User: What chemical problem does a nanobody face on the phosphorylated adapter RNA export protein from Oscillochloridaceae?

The target sequence is: MRGSRQRDRRDREEQQRQAEIAQRQAVRKVRQTIEHIATTLGETEERQFAQITRVVEVCGVDESMSLLEETLQIEANGGMMTADGERRRSPGGAYMTLLKKRLKESGRKDDLKRII

The starting nanobody is: QVQLVESGGGLVQAGGSLRLSCAASGSIIGLGINGWYRQAPGKQRELVAAIYITGSTEYADSVKGRFTLSRDNAKNTVYLQMNSLKPEDTAVYYCNVFHPRDYWGQGTQVTVSS

Folding the sequences together gives this model.
């Protein structure tokens, strides 16, 4: 049954190759997400971009994109007002407001400190 | 206008060590994702190591345990300590900074003789 053992070894080697490819692509996915969120929110200046970078790195791709989706829904429904009610927040301001609320409500003070 | 300058490459015997440095002309180290990539003849450029703004690191499997990435924000410099070098590590090594776009150095040659 030499073909069975050779097939099993080939399967393990292919799994190893796929894991190596996926690992190298992790940084690419993080970078793409940062660029997408920053561009979508208009947060492309140096300090703004660095803050988005921290959000994605601390919260992860899925959560940071979930926040973007929520922000875009708010923007489609008239936007978010400042606390004094006198003006509409920028899309980036709305994003950060939702982030702060989410992190505070879940008790993630350390995560918030790493971002803000 | 930011420029990245790599140094520390060269010829080394298998089992030897090299330390690569990447100095940025602007204060951008630590404001984005910093990394080292390499490209061997006839191959695509591949990630070697990355350090995130949070300080977390990521290494290619082929270099884990042998290479160490570090960052000195005050000196605006990123380092790659390469130990236990193998012939398959032979490549041009490129420094990269992602903030807000990709900045690349010109590359430094590392050649590991068997």
């Amino acid at each position: 049954m030499r073909g069975s053992r050779q097939r099993d070894r080939r399967d393990r080697e292919e799994q190893q190759r796929q894991a190596e490819i996926a690992q190298r692509q992790a940084v690419r996915k993080v970078r793409q997400t940062i660029e997408h969120i920053a561009t979508t929110l208009g947060e492309t200046e140096e300090r703004q971009f660095a803050q988005i970078t921290r959000v994605v790195e601390v919260c992860g791709v899925d959560e940071s994109m979930s926040l973007l989706e929520e922000t875009l829904q708010i923007e489609a429904n008239g936007g978010m007002m400042t606390a004094d009610g006198e003006r509409r927040r920028s899309p980036g301001g709305a994003y950060m407001t939702l982030l702060k609320k989410r992190l505070k409500e879940s008790g993630r003070k350390d995560d918030l400190k790493r971002i803000i | 206008q930011v420029q990245l300058v790599e140094s520390g490459g060269g010829l080394v015997q298998a089992g030897g060590s090299l330390r690569l440095s990447c100095a940025a002309s602007g204060s951008i180290i630590g404001l984005g994702i910093n990394g080292w990539y390499r490209q061997a003849p006839g191959k695509q450029r591949e990630l070697v190591a990355a350090i995130y703004i949070t300080g977390s690191t990521e290494y290619a499997d082929s270099v884990k345990g042998r290479f160490t990435l570090s960052r000195d924000n005050a000196k605006n410099t990123v380092y790659l300590q390469m130990n236990s070098l193998k012939p398959e590590d032979t490549a041009v090594y490129y420094c990269n900074v992602f903030h807000p776009r990709d900045y690349w150095g010109q590359g430094t040659q590392v050649t590991v003789s068997s």

Model: The site is largely helical and mixes greasy side chains with charges of both signs. A binder has to cover the target's Val27, Ile34 and Phe49 while accommodating Arg31, Glu46 and Glu57 beside them. All structures and outcomes here are computed, with no experimental check. Numbering runs sequentially along each chain, not by an antibody scheme, and each nanobody mutant is compared with the parent, the best design so far.

User: Tyr52 in CDR2 rests against the target's Glu57. How does Tyr52→Arg alter the interaction?

Model: The predicted interaction is diminished. Arg52 forms a salt bridge with Glu57, but the binder's Thr54 loses its backbone hydrogen bond to that residue, and Ile53 leaves target Thr53. The new charge pair probably does not repay the disturbance to the loop.

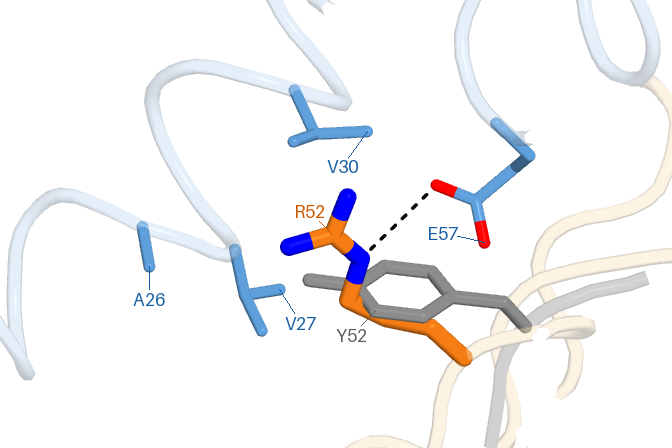
Tyr52→Arg near target Val27, Val30 and Glu57, with the old side chain gray, the new one orange and target residues blue. Dashes in these pictures mark polar contacts in a single prediction; the text counts only contacts that most of the models share.

User: Asp102 in CDR3 forms a salt bridge with the target's Arg31. Does Asp102→Trp give the target a stronger partner?

Model: No, a far weaker one in the prediction, with no reliable binding geometry. The bulky, neutral indole cannot replace the charge pairing, which is a likely cause.

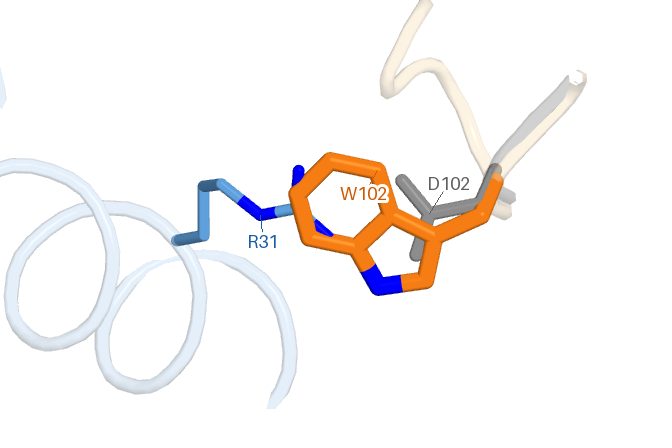
Asp102→Trp beside target Arg31, overlaid on the parent's pose.

User: How would you describe the impact of Asp102→Ser, at that same salt bridge?

Model: Negative, by the prediction. Ser102 still hydrogen-bonds to target Arg31, but a neutral hydroxyl presumably holds arginine less firmly than a carboxylate does.

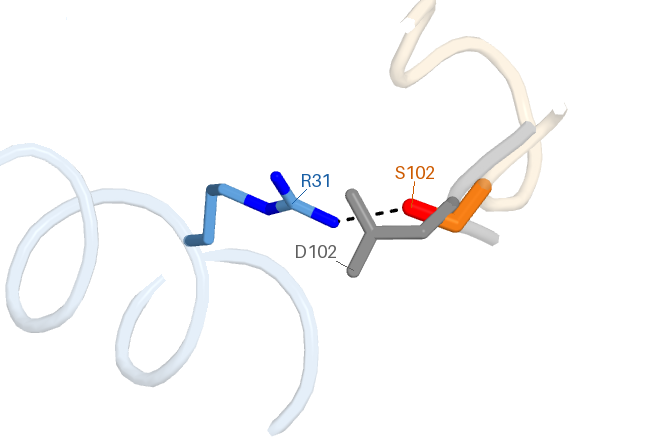
Asp102→Ser beside target Arg31.

User: Leu31 in CDR1 grazes target Ala50, and Pro100 in CDR3 lies against target Phe49. Does combining Leu31→Met, Pro100→Leu and Asp102→Trp retain, exceed or fall short of the parent's binding?

Model: It is predicted to fall far short, and no dependable complex emerges. Asp102→Trp is very damaging alone, so this says little about the other two mutations.

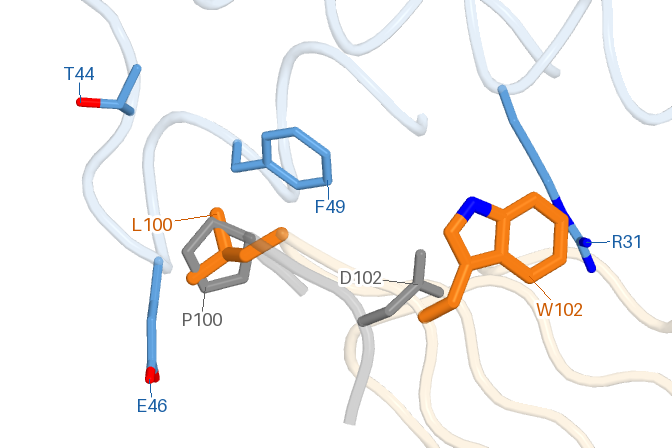
Pro100→Leu and Asp102→Trp near target Arg31, Glu46 and Phe49.

User: Ile33 in CDR1 brushes the target's Val30, Arg31, Ile34 and Glu57. Ile53 lies against target Thr53, Arg54 and Glu57, with a backbone hydrogen bond to the last. His99 contacts target Glu46, Phe49 and Ala50. Do Ile33→Gln, Ile53→Leu and His99→Thr together strengthen binding?

Model: No, predicted binding gets much weaker, and the nanobody's placement is uncertain. All three CDRs change at once, so no single mutation can be blamed.

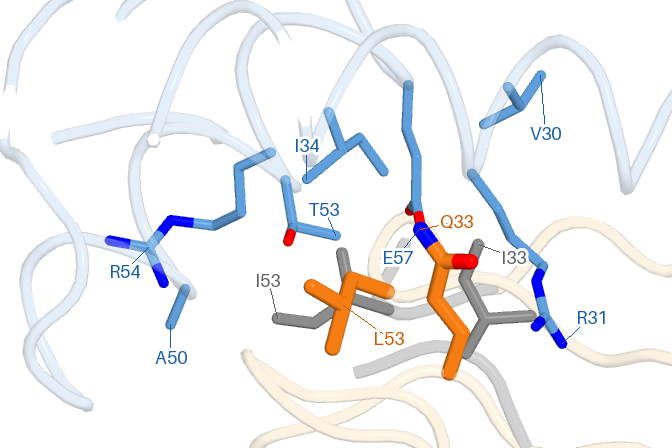
Ile53→Leu and Ile33→Gln near target Val30, Ile34, Thr53 and Glu57, overlaid on the parent's pose.

User: Glu58 in CDR2 sits against target Val27. With Glu58→Phe, Pro100→Phe over target Phe49 and Asp102→Trp at the salt bridge, does binding go down?

Model: Yes, it is expected to drop steeply, with no trustworthy pose. Aromatic rings might seem suited to valine and phenylalanine, but Trp102 could account for the loss by itself.

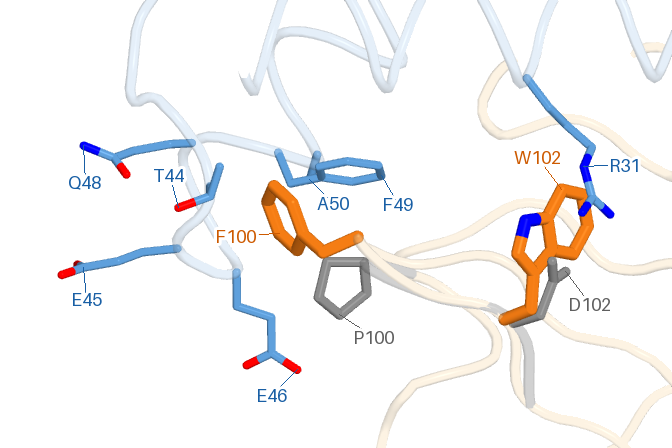
Asp102→Trp and Pro100→Phe near target Arg31, Glu46 and Phe49, overlaid on the parent's pose.

User: Tyr59 makes a backbone hydrogen bond to target Gln23, and Phe98 in CDR3 covers target Arg31, Ile34 and Phe49. How do Tyr59→Leu and Phe98→Met, with Ile53→Tyr at the Thr53, Arg54 and Glu57 patch, alter the interaction?

Model: The modelled interaction is diminished. Tyr53 keeps its backbone bond to target Glu57 and adds a hydrogen bond to the backbone of Arg114, but stops packing on Thr53 and Glu57. Met98 trades target Ile34 for Glu35, and Leu59 has no consistent contact. Lost packing may outweigh the gains, though the mutations cannot be separated here.

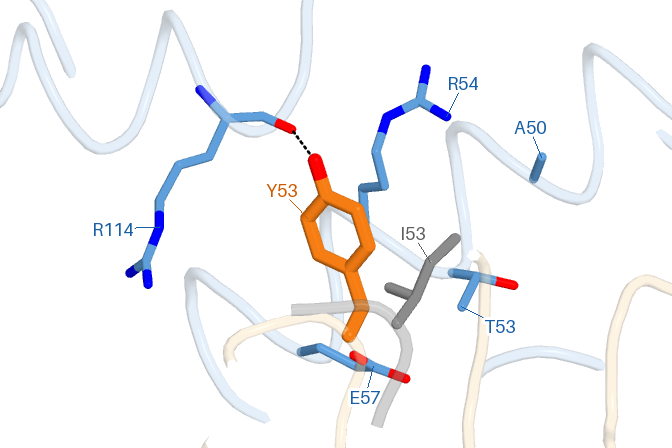
Ile53→Tyr near target Thr53, Arg54, Glu57 and Arg114.

User: Does Phe98→Asn, replacing the ring over target Arg31, Ile34 and Phe49, make a stronger partner?

Model: No, a much weaker one is predicted, without a convincing pose. Asparagine may be too short to span those three residues.

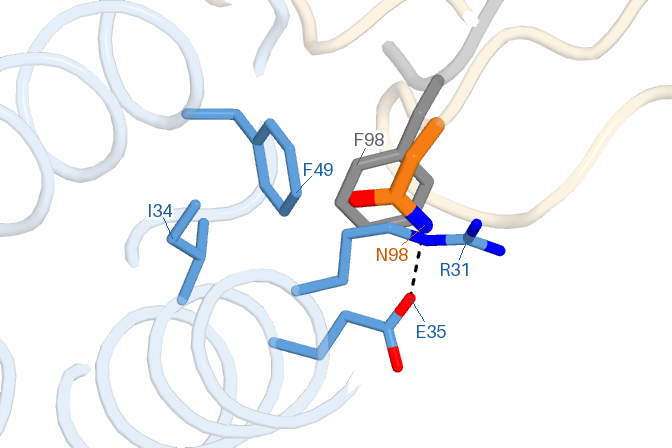
Phe98→Asn near target Arg31, Ile34, Glu35 and Phe49.

User: What is the impact of Tyr59→Leu alone, where the backbone bonds to target Gln23?

Model: Negligible, by the prediction, so the parent stays. Leu59 keeps that bond, which needs no particular side chain. This suggests that the earlier triple mutant's loss involves position 53 or 98.

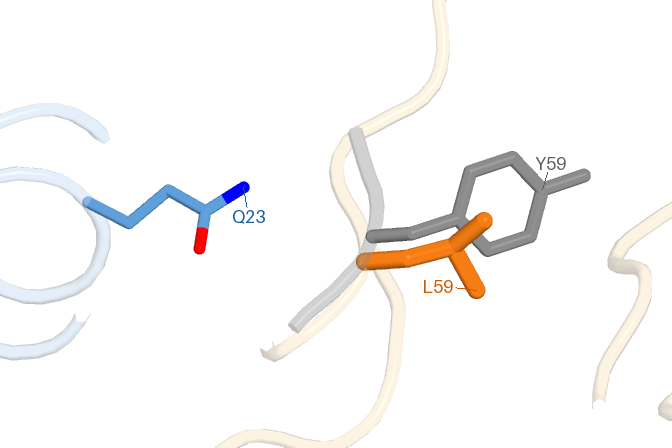
Tyr59→Leu beside target Gln23.

User: Does Asp102→Tyr, opposite target Arg31, retain, exceed or fall short of the parent's binding?

Model: It falls far short in the prediction, with no well-defined complex. Both aromatics fare worse than serine here, suggesting that bulk adds to the cost of losing the charge.

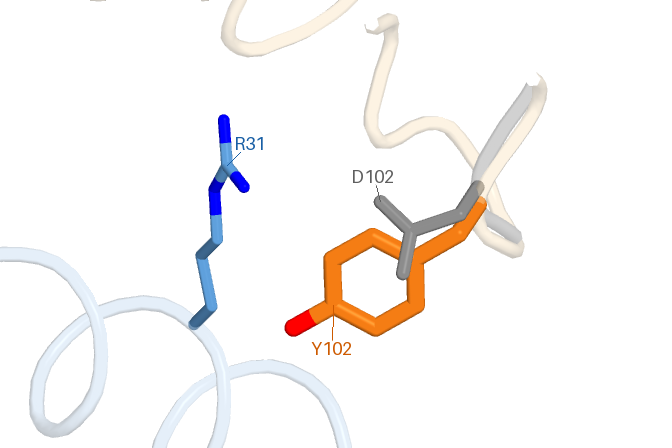
Asp102→Tyr beside target Arg31.

User: Ile53 lies against target Thr53, Arg54 and Glu57. Does Ile53→Arg strengthen binding?

Model: No, computed binding gets far weaker, and no settled pose appears. Arginine could in principle pair with Glu57, but it also brings positive charge near target Arg54 and gives up compact hydrophobic packing. Either might explain the loss.

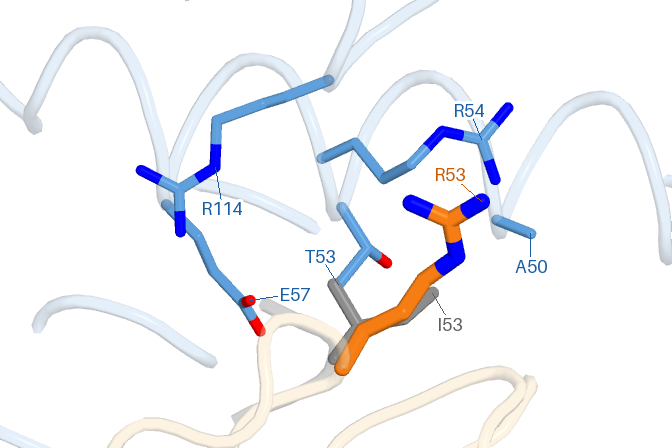
Ile53→Arg near target Thr53, Arg54, Glu57 and Arg114, overlaid on the parent's pose.

User: Take Tyr52→Phe and Ile53→Lys, both against target Glu57, with Phe98→Leu over target Arg31, Ile34 and Phe49. Does binding go down?

Model: Yes, sharply in the prediction, and the docking is unreliable. Lys53 is a suspect, given the arginine result, but none of these mutations is isolated.

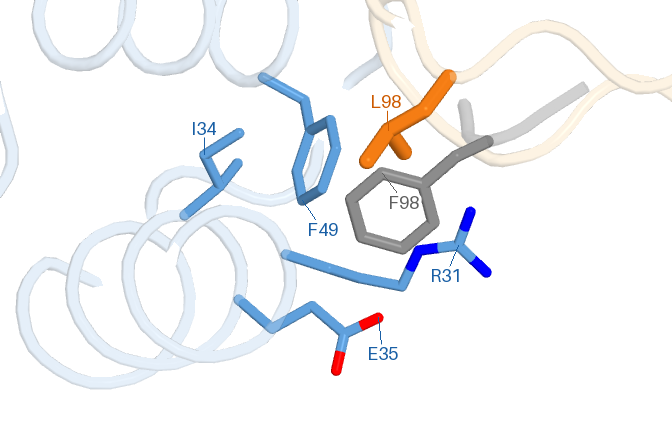
Phe98→Leu near target Arg31, Ile34, Glu35 and Phe49.

User: How does Phe98→Gln alter the interaction at that Arg31, Ile34 and Phe49 patch?

Model: The predicted interaction is enhanced, and this mutant becomes the parent. Gln98 keeps all three contacts and adds a hydrogen bond to the backbone of target Arg31. The binder's Leu31 also gains contacts with target Glu46, Phe49 and Thr53, while His99 leaves Ala50. One methylene longer than asparagine, glutamine probably has the reach both to pack and to bond.

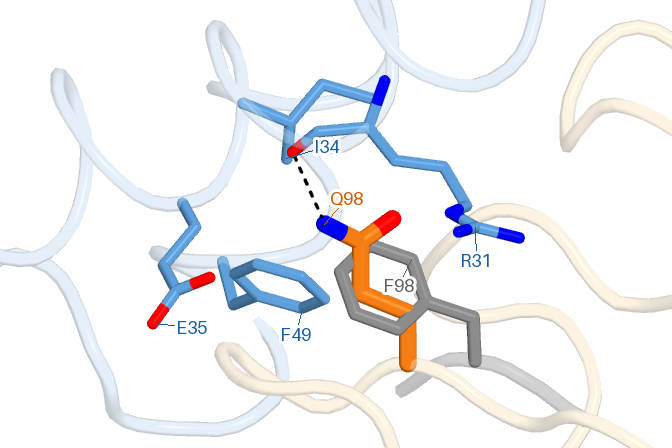
Phe98→Gln near target Arg31, Ile34, Glu35 and Phe49.

User: Ser27 in CDR1 only skims target Glu46. Does Ser27→Tyr give a stronger partner than the Gln98 parent?

Model: No, a far weaker one is predicted. The nanobody adopts a different pose, with Tyr27 against target Gln23. The ring may not fit the original arrangement, though the contacts do not establish why.

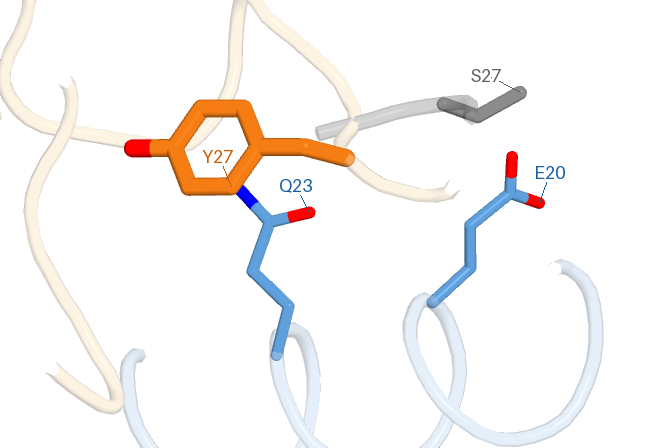
Ser27→Tyr near target Glu20 and Gln23, with the parent overlaid on the mutant's pose.

User: Asn96 in CDR3 hydrogen-bonds to target Arg31. How would you describe the impact of Asn96→Leu?

Model: Positive, by the prediction, so Leu96 joins Gln98 in the parent. Leucine packs against Arg31, and the binder's Asp102 now does too. Arginine has a hydrocarbon stem, and with Asp102 available to pair with its charge, the hydrogen bond from position 96 seems dispensable.

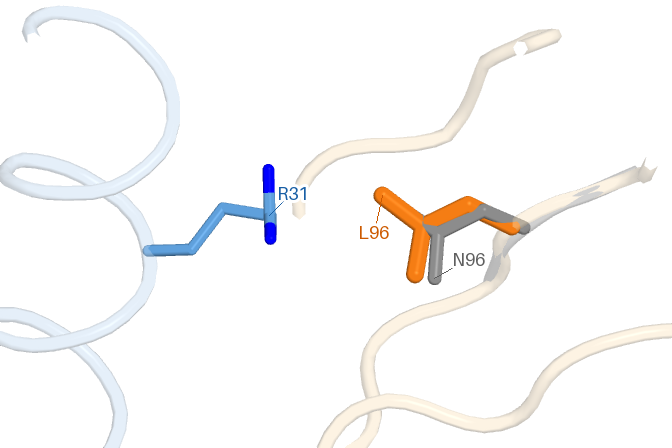
Asn96→Leu beside target Arg31.

User: Now Leu96 lies against target Arg31, Gln98 bonds to its backbone while covering Arg31, Ile34 and Phe49, and His99 touches target Phe49. Does combining Leu96→Thr, Gln98→Phe and His99→Asn retain, exceed or fall short of the parent's binding?

Model: It is predicted to exceed it, and all three are kept. Thr96 has no lasting target contact, and Phe98 covers the same patch without the hydrogen bond. Asn99 bonds to the backbone of target Glu46 and packs on Glu46 and Phe49. Elsewhere, the binder's Ile28 reaches target Glu46 and Tyr52 reaches Val27, while Leu31 trades Phe49 and Thr53 for Ala50. The Asn99 bond is a plausible contributor, but the credit belongs to the combination.

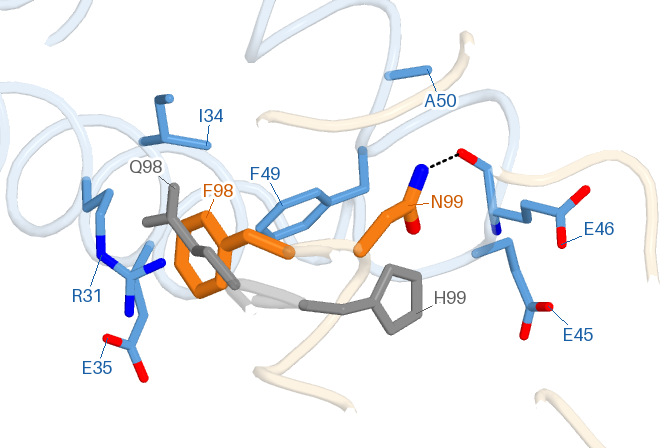
Gln98→Phe and His99→Asn near target Arg31, Ile34, Glu46 and Phe49.

User: Which design comes out best overall?

Model: That triple mutant, which is predicted to bind far better than the start, with a confidently modelled interface. Because position 98 returns to phenylalanine, its net mutations are just Asn96→Thr and His99→Asn.

Its sequence is: QVQLVESGGGLVQAGGSLRLSCAASGSIIGLGINGWYRQAPGKQRELVAAIYITGSTEYADSVKGRFTLSRDNAKNTVYLQMNSLKPEDTAVYYCTVFNPRDYWGQGTQVTVSS

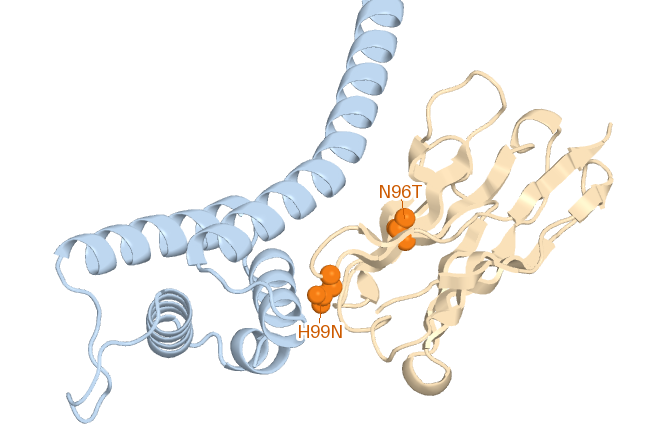
The whole final complex, with the target pale blue, the binder pale orange and side chains that differ from the start as orange spheres.

User: What does this target want from a binder?

Model: In CDR3, the predictions favor aspartate at 102 to pair with target Arg31, and a side chain at 98 that spans Arg31, Ile34 and Phe49, either phenylalanine or glutamine. The best design adds Asn99 against the target's Glu46 backbone and keeps Pro100 on Phe49. Position 96 need not hydrogen-bond to the target: leucine serves there, as does threonine in the final combination.

In CDR2, they favor keeping Tyr52 and Ile53, which with Thr54 surround target Glu57, while position 59 accepts leucine as well as tyrosine. The CDR1 residues Ile28, Leu31 and Ile33 supply hydrophobic packing along the target's stretch from Glu46 to Thr53.

The predictions disfavor arginine at binder positions 52 and 53, tyrosine at 27, the short asparagine at 98, and giving up Asp102, above all for an aromatic ring.